Biochemist: The target is a PqqD family protein.

Its sequence is: MFRRQRKFRREEVLAARPIQNPATSWEKDMNEEAVISIPRRDVWWVKLAAKIFSIPAERKLVLDRLGTEVWELCTGENTVKDLVEVFQKKHKLSPKQAETSMITYLNQMARRGLIGFLIKNNHDK

The starting minibinder is: QSSNTPISEQKKVIRIVVSGMLKEFPGNENARRYFESALEDLEKIDSKEDLKEMAEGVLQKSEFLAALQ

This is the structural model for those sequences.
């Protein structure tokens, strides 16, 4: 039952630097919301999977204003801690609410391939 | 549409994609860990909806890794 007895330490998660997927393109629409275009690679095994799973050649994802704010901060220069602090202050959340919400949201974006995380090794402290 | 494809055949397709990714990025330890973990998770999936979600994630990860090359 202890599926999370040891995972990444909190400090390791907070020090990671989210970065936008460089294969995407995006622009803001009339509502100040990001519209992200996610391409599909043009290789045979990707095409096979896309056919079987009905995945289009290009997907568009519209972020709401909150997601757009997070997305714009995923430059690779800001830590997760930095984003938590910005999010907490702007939305007047408790520290725990802000941290939990931000980490959950970033993980959702990462699972969708929208962002990755840059992690410094010990040599770059 | 692809909803008629059995789960076992859908799993075979995901294995083909993961194999292609592992061959495309042979020296990338982070990619290797990701895709090997995906293969382990794949064997536990028993719904077509979860398989489609995994396929979408794997394809998006491939796009991310290719753009970093």
């Amino acid at each position: 039952m202890f599926r999370r007895q040891r995972k990444f330490r909190r400090e390791e998660v907070l020090a990671a630097r989210p970065i936008q997927n460089p294969a995407t393109s995006w622009e803001k629409d009339m509502n100040e919301e990001a519209v992200i275009s996610i391409p599909r690679r043009d290789v045979w095994w990707v095409k096979l999977a896309a056919k079987i799973f009905s995945i289009p050649a290009e997907r568009k994802l519209v972020l709401d204003r909150l997601g757009t704010e997070v997305w714009e901060l995923c430059t690779g220069e800001n830590t997760v801690k930095d984003l938590v602090e910005v999010f907490q202050k702007k939305h007047k959340l408790s520290p725990k609410q802000a941290e939990t919400s931000m980490i959950t949201y970033l993980n959702q974006m990462a699972r969708r391939g929208l962002i990755g995380f840059l992690i410094k090794n010990n040599h770059d402290k | 549409q692809s909803s008629n494809t059995p789960i076992s055949e859908q799993k075979k397709v995901i294995r083909i994609v993961v194999s292609g990714m592992l061959k495309e990025f042979p020296g990338n330890e982070n990619a290797r860990r990701y895709f090997e973990s995906a293969l382990e998770d794949l064997e536990k999936i028993d719904s077509k909806e979860d398989l489609k979600e995994m396929a979408e994630g794997v394809l998006q990860k491939s796009e991310f890794l290719a753009a970093l090359q």

Structural biologist: Nothing here is measured; every structure and every effect on binding is a model's prediction.

Biochemist: The first step changes the binder with Met21→Leu and Ser62→His. What does that do to the interaction?

Structural biologist: It is predicted to loosen it. Met21, in helix 1, rests against target Trp45, while Ser62, in helix 3, grazes target Arg41. The variant cannot be placed reliably, so its contacts are unknown, and either change could be responsible. The starting design remains the current lead.

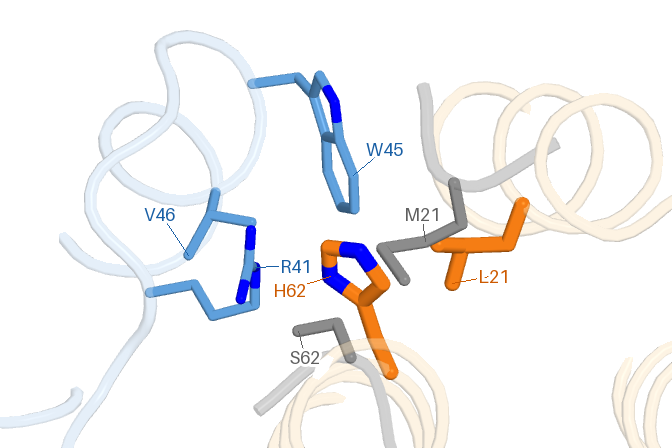
Met21→Leu and Ser62→His, with old side chains in gray, new ones in orange, and target Arg41, Trp45 and Val46 in blue. In every panel, a dashed line is a polar contact in that particular model; the text goes by what most predictions agree on, which may be fewer bonds.

Biochemist: True or false: the Gly57→Gln variant binds less tightly than the current lead.

Structural biologist: False; it is predicted to bind more tightly. Both residues only brush target Arg111, and binder Ser2 loses its contacts with target Ile52 and Ser54, so the contacts don't explain the gain. Replacing a flexible glycine may steady helix 3. Gln57 is carried forward.

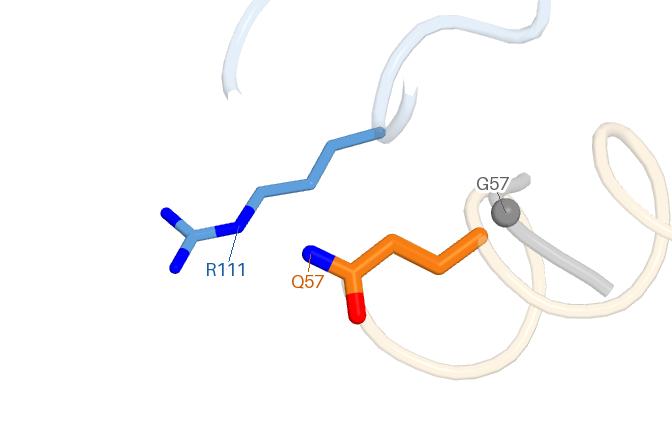
Gly57→Gln beside target Arg111.

Biochemist: After Phe64→Gln, does the binder hold the target more or less avidly?

Structural biologist: Apparently neither; modelled binding looks unchanged. Phe64, in helix 3, lies against target Asn21, Ile115 and Gly116, whereas glutamine finds no lasting partner. Binder Ser62 also loses a hydrogen bond to target Arg41, but a new salt bridge from binder Glu63 to target Arg40 may compensate. Phe64 stays.

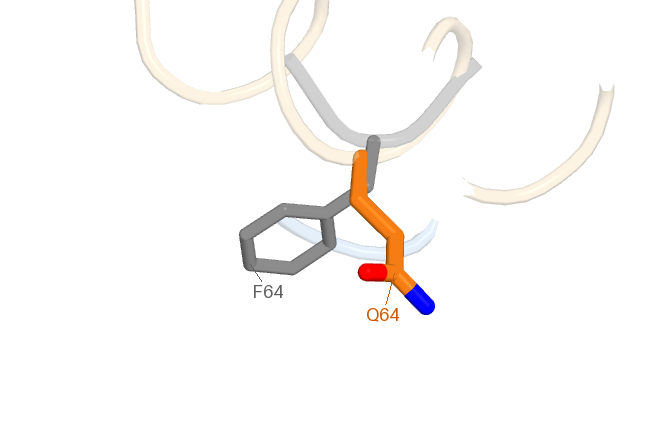
Phe64→Gln, with the old binder laid onto the new pose and no target residue close enough to draw.

Biochemist: What does Val17→Tyr do to the interaction?

Structural biologist: It loosens it greatly in the prediction. Val17 sits in helix 1 against target Trp45, and with tyrosine no dependable binding arrangement emerges. I infer that the large ring and its hydroxyl don't fit a space suited to a compact, nonpolar side chain. Val17 stays.

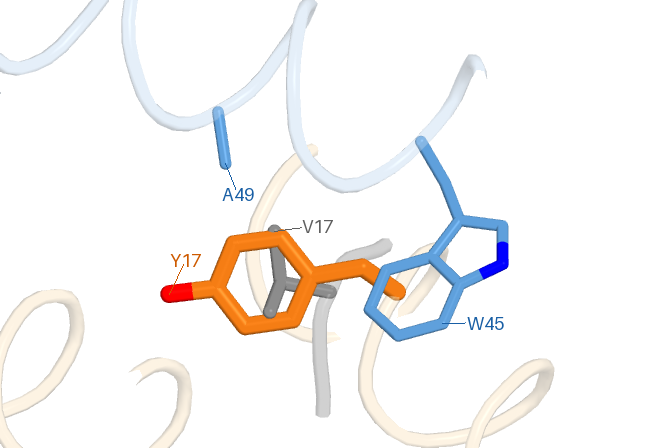
Val17→Tyr with target Trp45 and Ala49.

Biochemist: True or false: making Gly20→Asn and Gln57→Glu together weakens binding.

Structural biologist: False; computed binding is tighter. In helix 1, Asn20 settles against target Trp45, which glycine hardly reaches. Position 57 trades a glancing contact with target Arg111 for a salt bridge to target Arg4. That arginine also gains a contact with binder Ser37 and a salt bridge with binder Asp41, while binder Glu63 gains a hydrogen bond to target Asn21. Better packing and charge pairing could each contribute, and both changes enter the current lead.

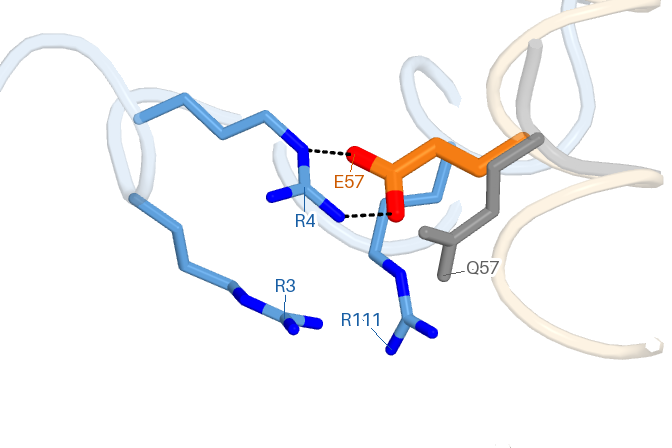
Gln57→Glu with target Arg3, Arg4 and Arg111.

Biochemist: After Glu63→Lys, is binding more or less avid?

Structural biologist: Less avid, the model suggests. Glu63, in helix 3, hydrogen-bonds to target Asn21 and lies against target Pro39 and Arg41. Lysine lacks that bond and meets target Ile38 and Arg41. A long, positive side chain beside an arginine is plausibly unfavorable, and added contacts from binder Tyr34 and Glu57 to target Gln5 and Arg4 don't make up for it. The change is dropped.

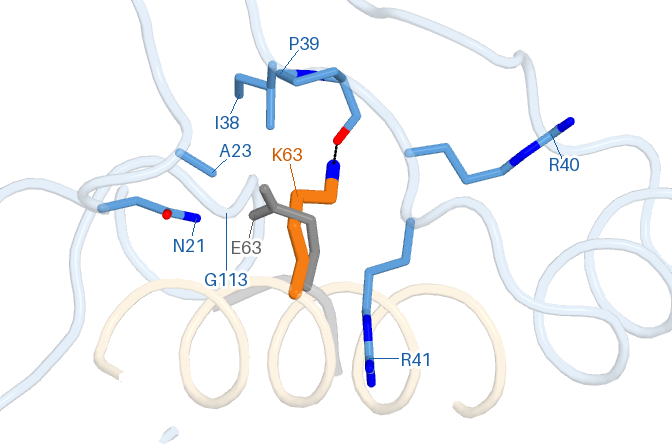
Glu63→Lys among target Asn21, Ile38, Pro39, Arg40 and Arg41.

Biochemist: Tell me what Ala66→Phe does to the interaction.

Structural biologist: Nothing notable; it is predicted to hold. Near the end of helix 3, either residue leans on target Arg41, so the larger ring finds no additional partner. Elsewhere, binder Asp41 loses its salt bridge to target Arg4. Ala66 is retained.

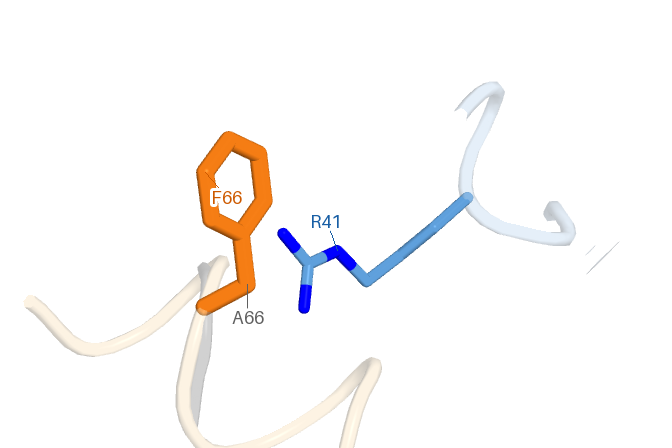
Ala66→Phe beside target Arg41.

Biochemist: True or false: the Asn30→Tyr variant binds less tightly than the current lead.

Structural biologist: False; predicted binding is roughly equal. This helix 2 position only skims target Ile119 with either side chain, and is probably too peripheral for an aromatic ring to bury useful surface. Asn30 stays.

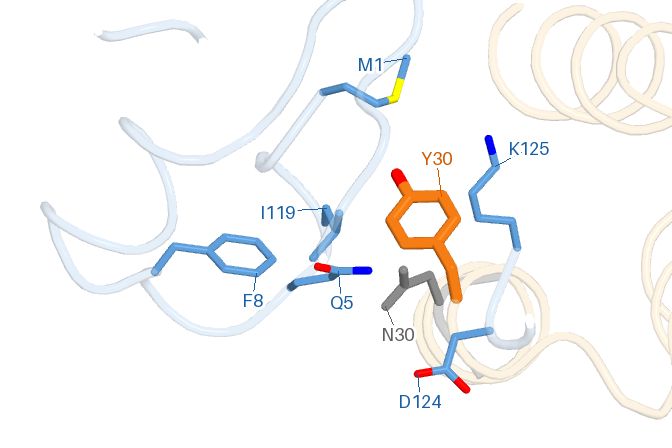
Asn30→Tyr with target residues including Met1, Gln5, Phe8 and Ile119.

Biochemist: With Val17→Ile, does the binder bind more or less avidly?

Structural biologist: Neither, as modelled. Isoleucine keeps valine's contact with target Trp45 and also reaches target Ala49. Binder Lys52 and Glu63 lose their hydrogen bonds to the target, while Glu63 gains a salt bridge to target Arg59. The site seems to have room for one more carbon, though not for tyrosine's ring. The current lead keeps valine.

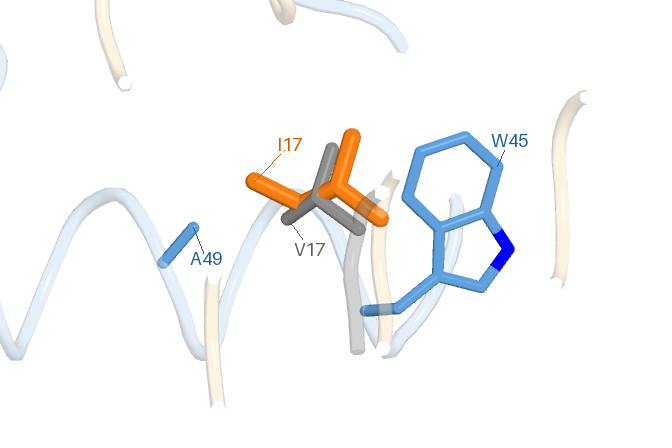
Val17→Ile with target Trp45 and Ala49.

Biochemist: How does Glu57→Lys affect the interaction?

Structural biologist: Very little; it is expected to hold. Lysine has no persistent target contact, and target Arg4 loses its links to binder positions 37, 41 and 57. The binder shifts, bringing its Val13 against target Ile52, while its Glu63 exchanges the hydrogen bond to target Asn21 for a salt bridge to target Arg40. That rearrangement may compensate, and it cautions against crediting the earlier paired gain to the Glu57 salt bridge alone. Glu57 stays.

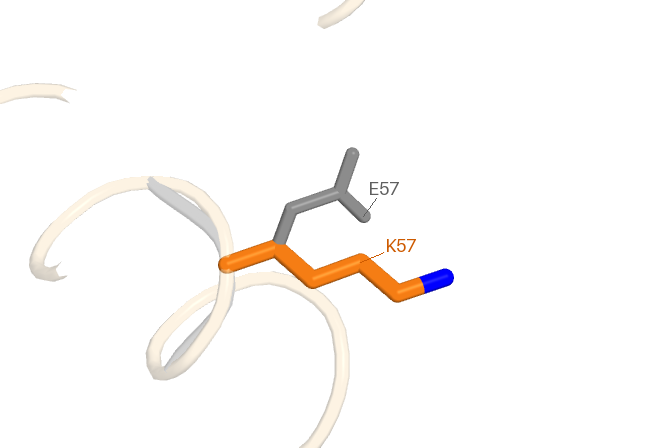
Glu57→Lys, with the old binder laid onto the new pose and no target residue near enough to draw.

Biochemist: True or false: Asp41→Glu together with Leu51→Tyr gives weaker binding.

Structural biologist: False; computed affinity is about equal. In helix 2, Glu41 preserves the negative charge and the salt bridge to target Arg4. In helix 3, Tyr51 presses against target Phe53, which leucine only grazes, while binder Glu63 loses its hydrogen bond to target Asn21. The pair brings no net benefit, so neither change is kept.

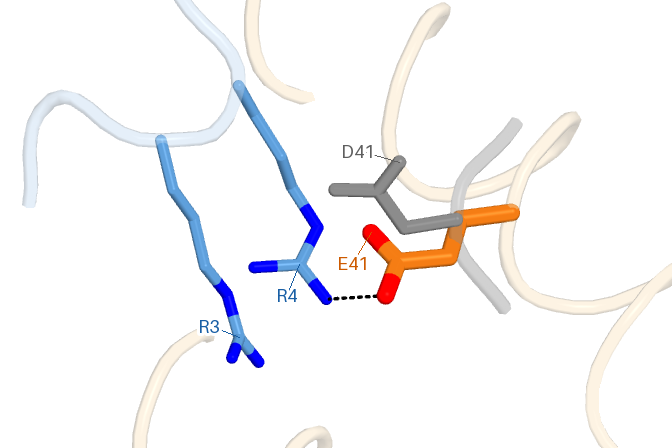
Asp41→Glu with target Arg3 and Arg4.

Biochemist: After Tyr34→Asn and Leu59→Trp, is the target bound more or less avidly?

Structural biologist: Far less avidly, by the prediction. Tyr34, in helix 2, lies against target Arg4, and Leu59, in helix 3, nestles against target Val46 and Ala49. The variant has no trustworthy placement. Tryptophan may overcrowd that nonpolar patch, or losing the tyrosine ring may remove support; this step cannot separate the two. Both are discarded.

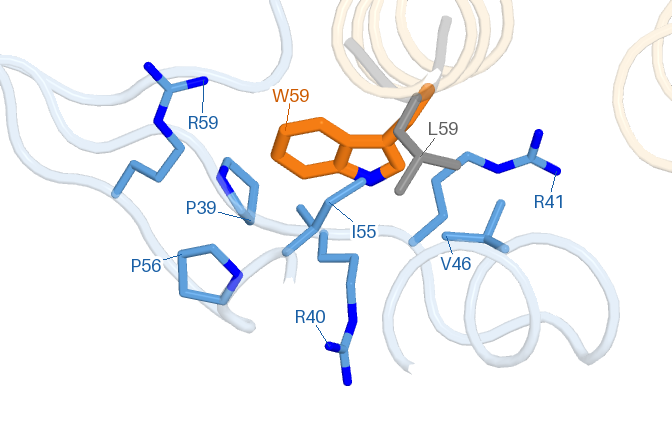
Leu59→Trp with target residues including Pro39, Arg41, Val46 and Ile55.

Biochemist: What does Tyr34→Phe alone do to the interaction?

Structural biologist: Nothing notable in the model. Phenylalanine rests against target Arg4 just as tyrosine does, which suggests that the ring makes this contact and the hydroxyl is dispensable. Tyr34 remains.

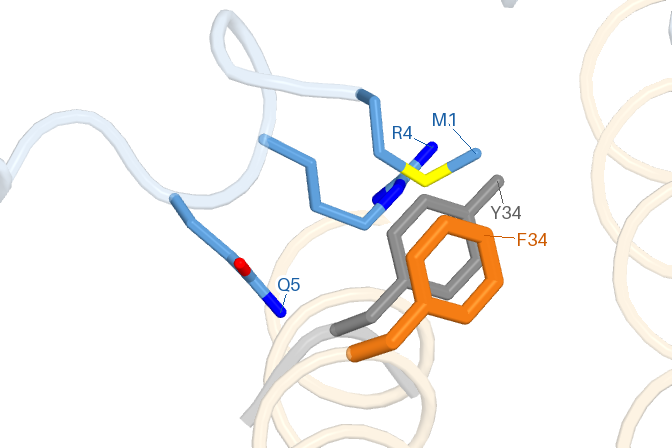
Tyr34→Phe with target Met1, Arg4 and Gln5.

Biochemist: True or false: the Glu63→Ala variant binds less tightly than the current lead.

Structural biologist: False; it is predicted to bind more tightly. Glutamate's hydrogen bond to target Asn21 and packing against target Pro39 and Arg41 give way to faint contacts with those residues and target Ala23. Since lysine does worse and alanine better, this spot may disfavor long, charged side chains, which need room and are costly to strip of water. Alanine also favors a helix. Ala63 joins the current lead.

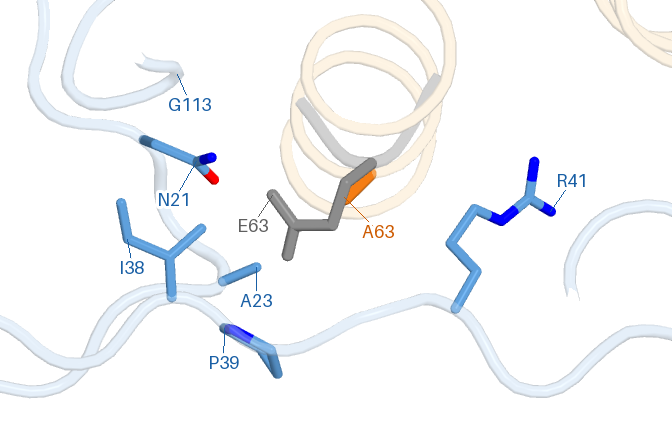
Glu63→Ala among target Asn21, Ala23, Pro39 and Arg41.

Biochemist: After Gln60→Ala, is binding more or less avid?

Structural biologist: More avid, it seems from the model. Gln60, a helical turn from Ala63, lies against target Arg112 and Gly113 and hydrogen-bonds to the latter's backbone. Alanine merely brushes target Asn21, Arg111 and Gly113, while binder Glu57 gains a salt bridge to target Arg3. A smaller side chain may let helix 3 seat more comfortably. Ala60 is carried forward.

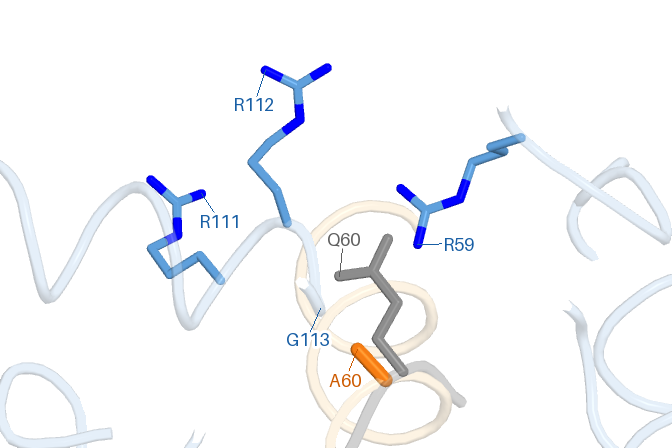
Gln60→Ala with target Arg59, Arg111, Arg112 and Gly113.

Biochemist: Tell me what Met54→Leu does to the interaction.

Structural biologist: It leaves predicted binding much as it is. Both nonpolar side chains, in helix 3, scarcely reach target Arg4, so there is probably little to gain or lose. Binder Ser2 picks up a hydrogen bond to the backbone of target Ile52, without evident benefit. Met54 stays.

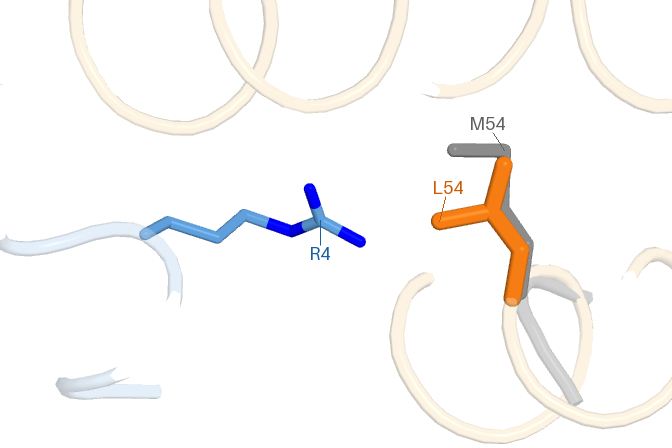
Met54→Leu beside target Arg4.

Biochemist: True or false: Ser8→Pro makes binding less tight.

Structural biologist: False; modelled binding is roughly equal. Neither residue keeps contact with the target, and proline is probably tolerated because it sits near the start of helix 1, where it disrupts little. Binder Glu40 and Asp41 gain salt bridges to target Arg6, with no clear payoff. Ser8 is retained.

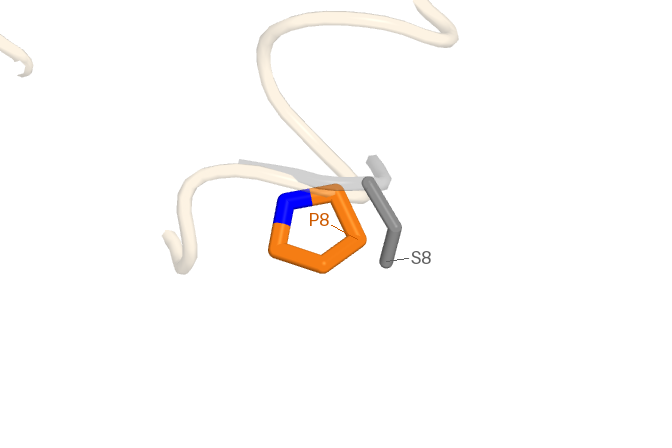
Ser8→Pro, with no target residue close enough to draw.

Biochemist: With Ala60 and Ala63 now in place, does Tyr34→Phe make binding more or less avid?

Structural biologist: Apparently neither; computed binding again looks unchanged. Tyrosine contacts target Arg4 and Gln5, whereas phenylalanine meets target Phe2, and binder Glu57 loses its salt bridge to target Arg3. The target's N-terminal stretch seems able to accommodate either ring. Tyr34 stays.

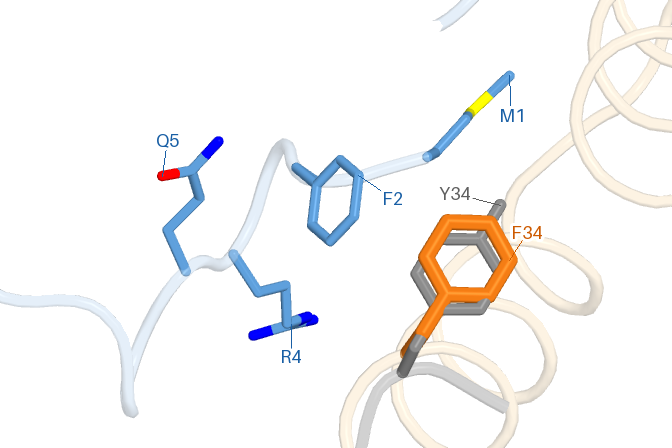
Tyr34→Phe with target Met1, Phe2, Arg4 and Gln5.

Biochemist: What does Leu51→Trp do to the interaction?

Structural biologist: It is predicted to loosen it sharply. Tryptophan, like leucine, only grazes target Phe53, but binder Lys52 no longer packs against that ring. Tyrosine is tolerated here in the earlier paired step, so perhaps the larger double ring disturbs its neighbors, though one lost contact hardly explains so large a drop. Leu51 stays.

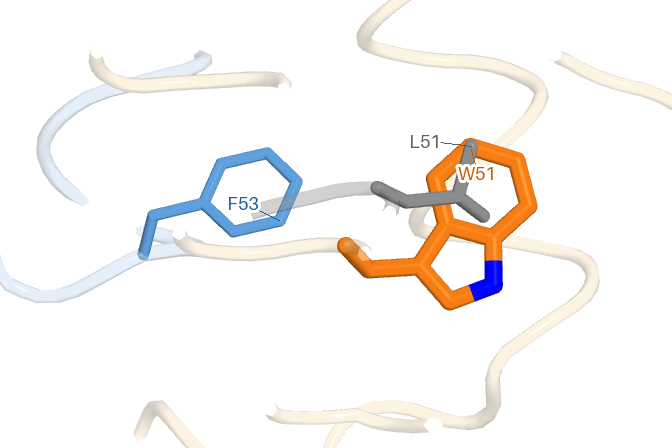
Leu51→Trp beside target Phe53.

Biochemist: Which design comes out best overall?

Structural biologist: The one carrying Gly20→Asn, Gly57→Glu, Gln60→Ala and Glu63→Ala. It is predicted to bind far better than the starting design, and its interface is modelled with confidence.

Its sequence is: QSSNTPISEQKKVIRIVVSNMLKEFPGNENARRYFESALEDLEKIDSKEDLKEMAEEVLAKSAFLAALQ

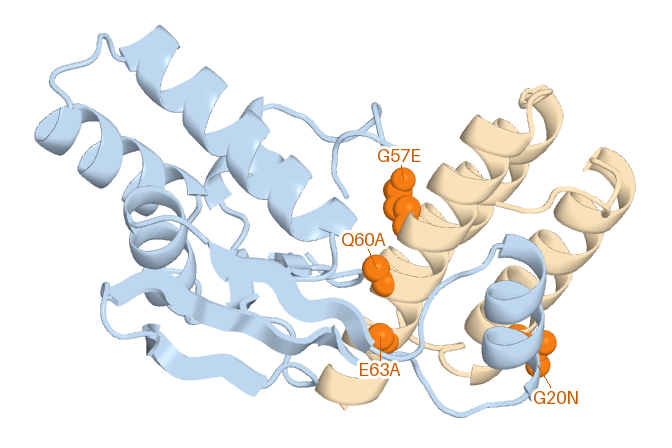
The whole final complex, with the target in pale blue, the binder in pale orange and side chains that differ from the start as orange spheres.

Biochemist: So what does this target want from a binder?

Structural biologist: The predictions favor a close nonpolar fit to the target's stretch from Trp44 to Ile55. Binder Val13, Ile14, Ile16, Val17 and Met21 supply it from helix 1, and Ala55 and Leu59 from helix 3, with Asn20 against target Trp45 and Lys52 against target Phe53. Position 17 suits valine or isoleucine. At binder positions 60 and 63, alanine is favored even at the price of hydrogen bonds, and at 57 glutamine does better than glycine.

Around that core, binder Glu24, Asp41, Glu53 and Glu57 pair with target arginines, although the bridges from 41 and 57 can be lost at little predicted cost. Position 34 accepts tyrosine or phenylalanine, and Phe64, despite its broad contact, can give way to glutamine.

The predictions argue against tyrosine at 17, tryptophan at 51 and lysine at 63. They also disfavor Leu21 with His62, and Asn34 with Trp59, though only as pairs. Overall, they favor compact side chains where the helices meet the target, and none of the added aromatic rings improves predicted binding.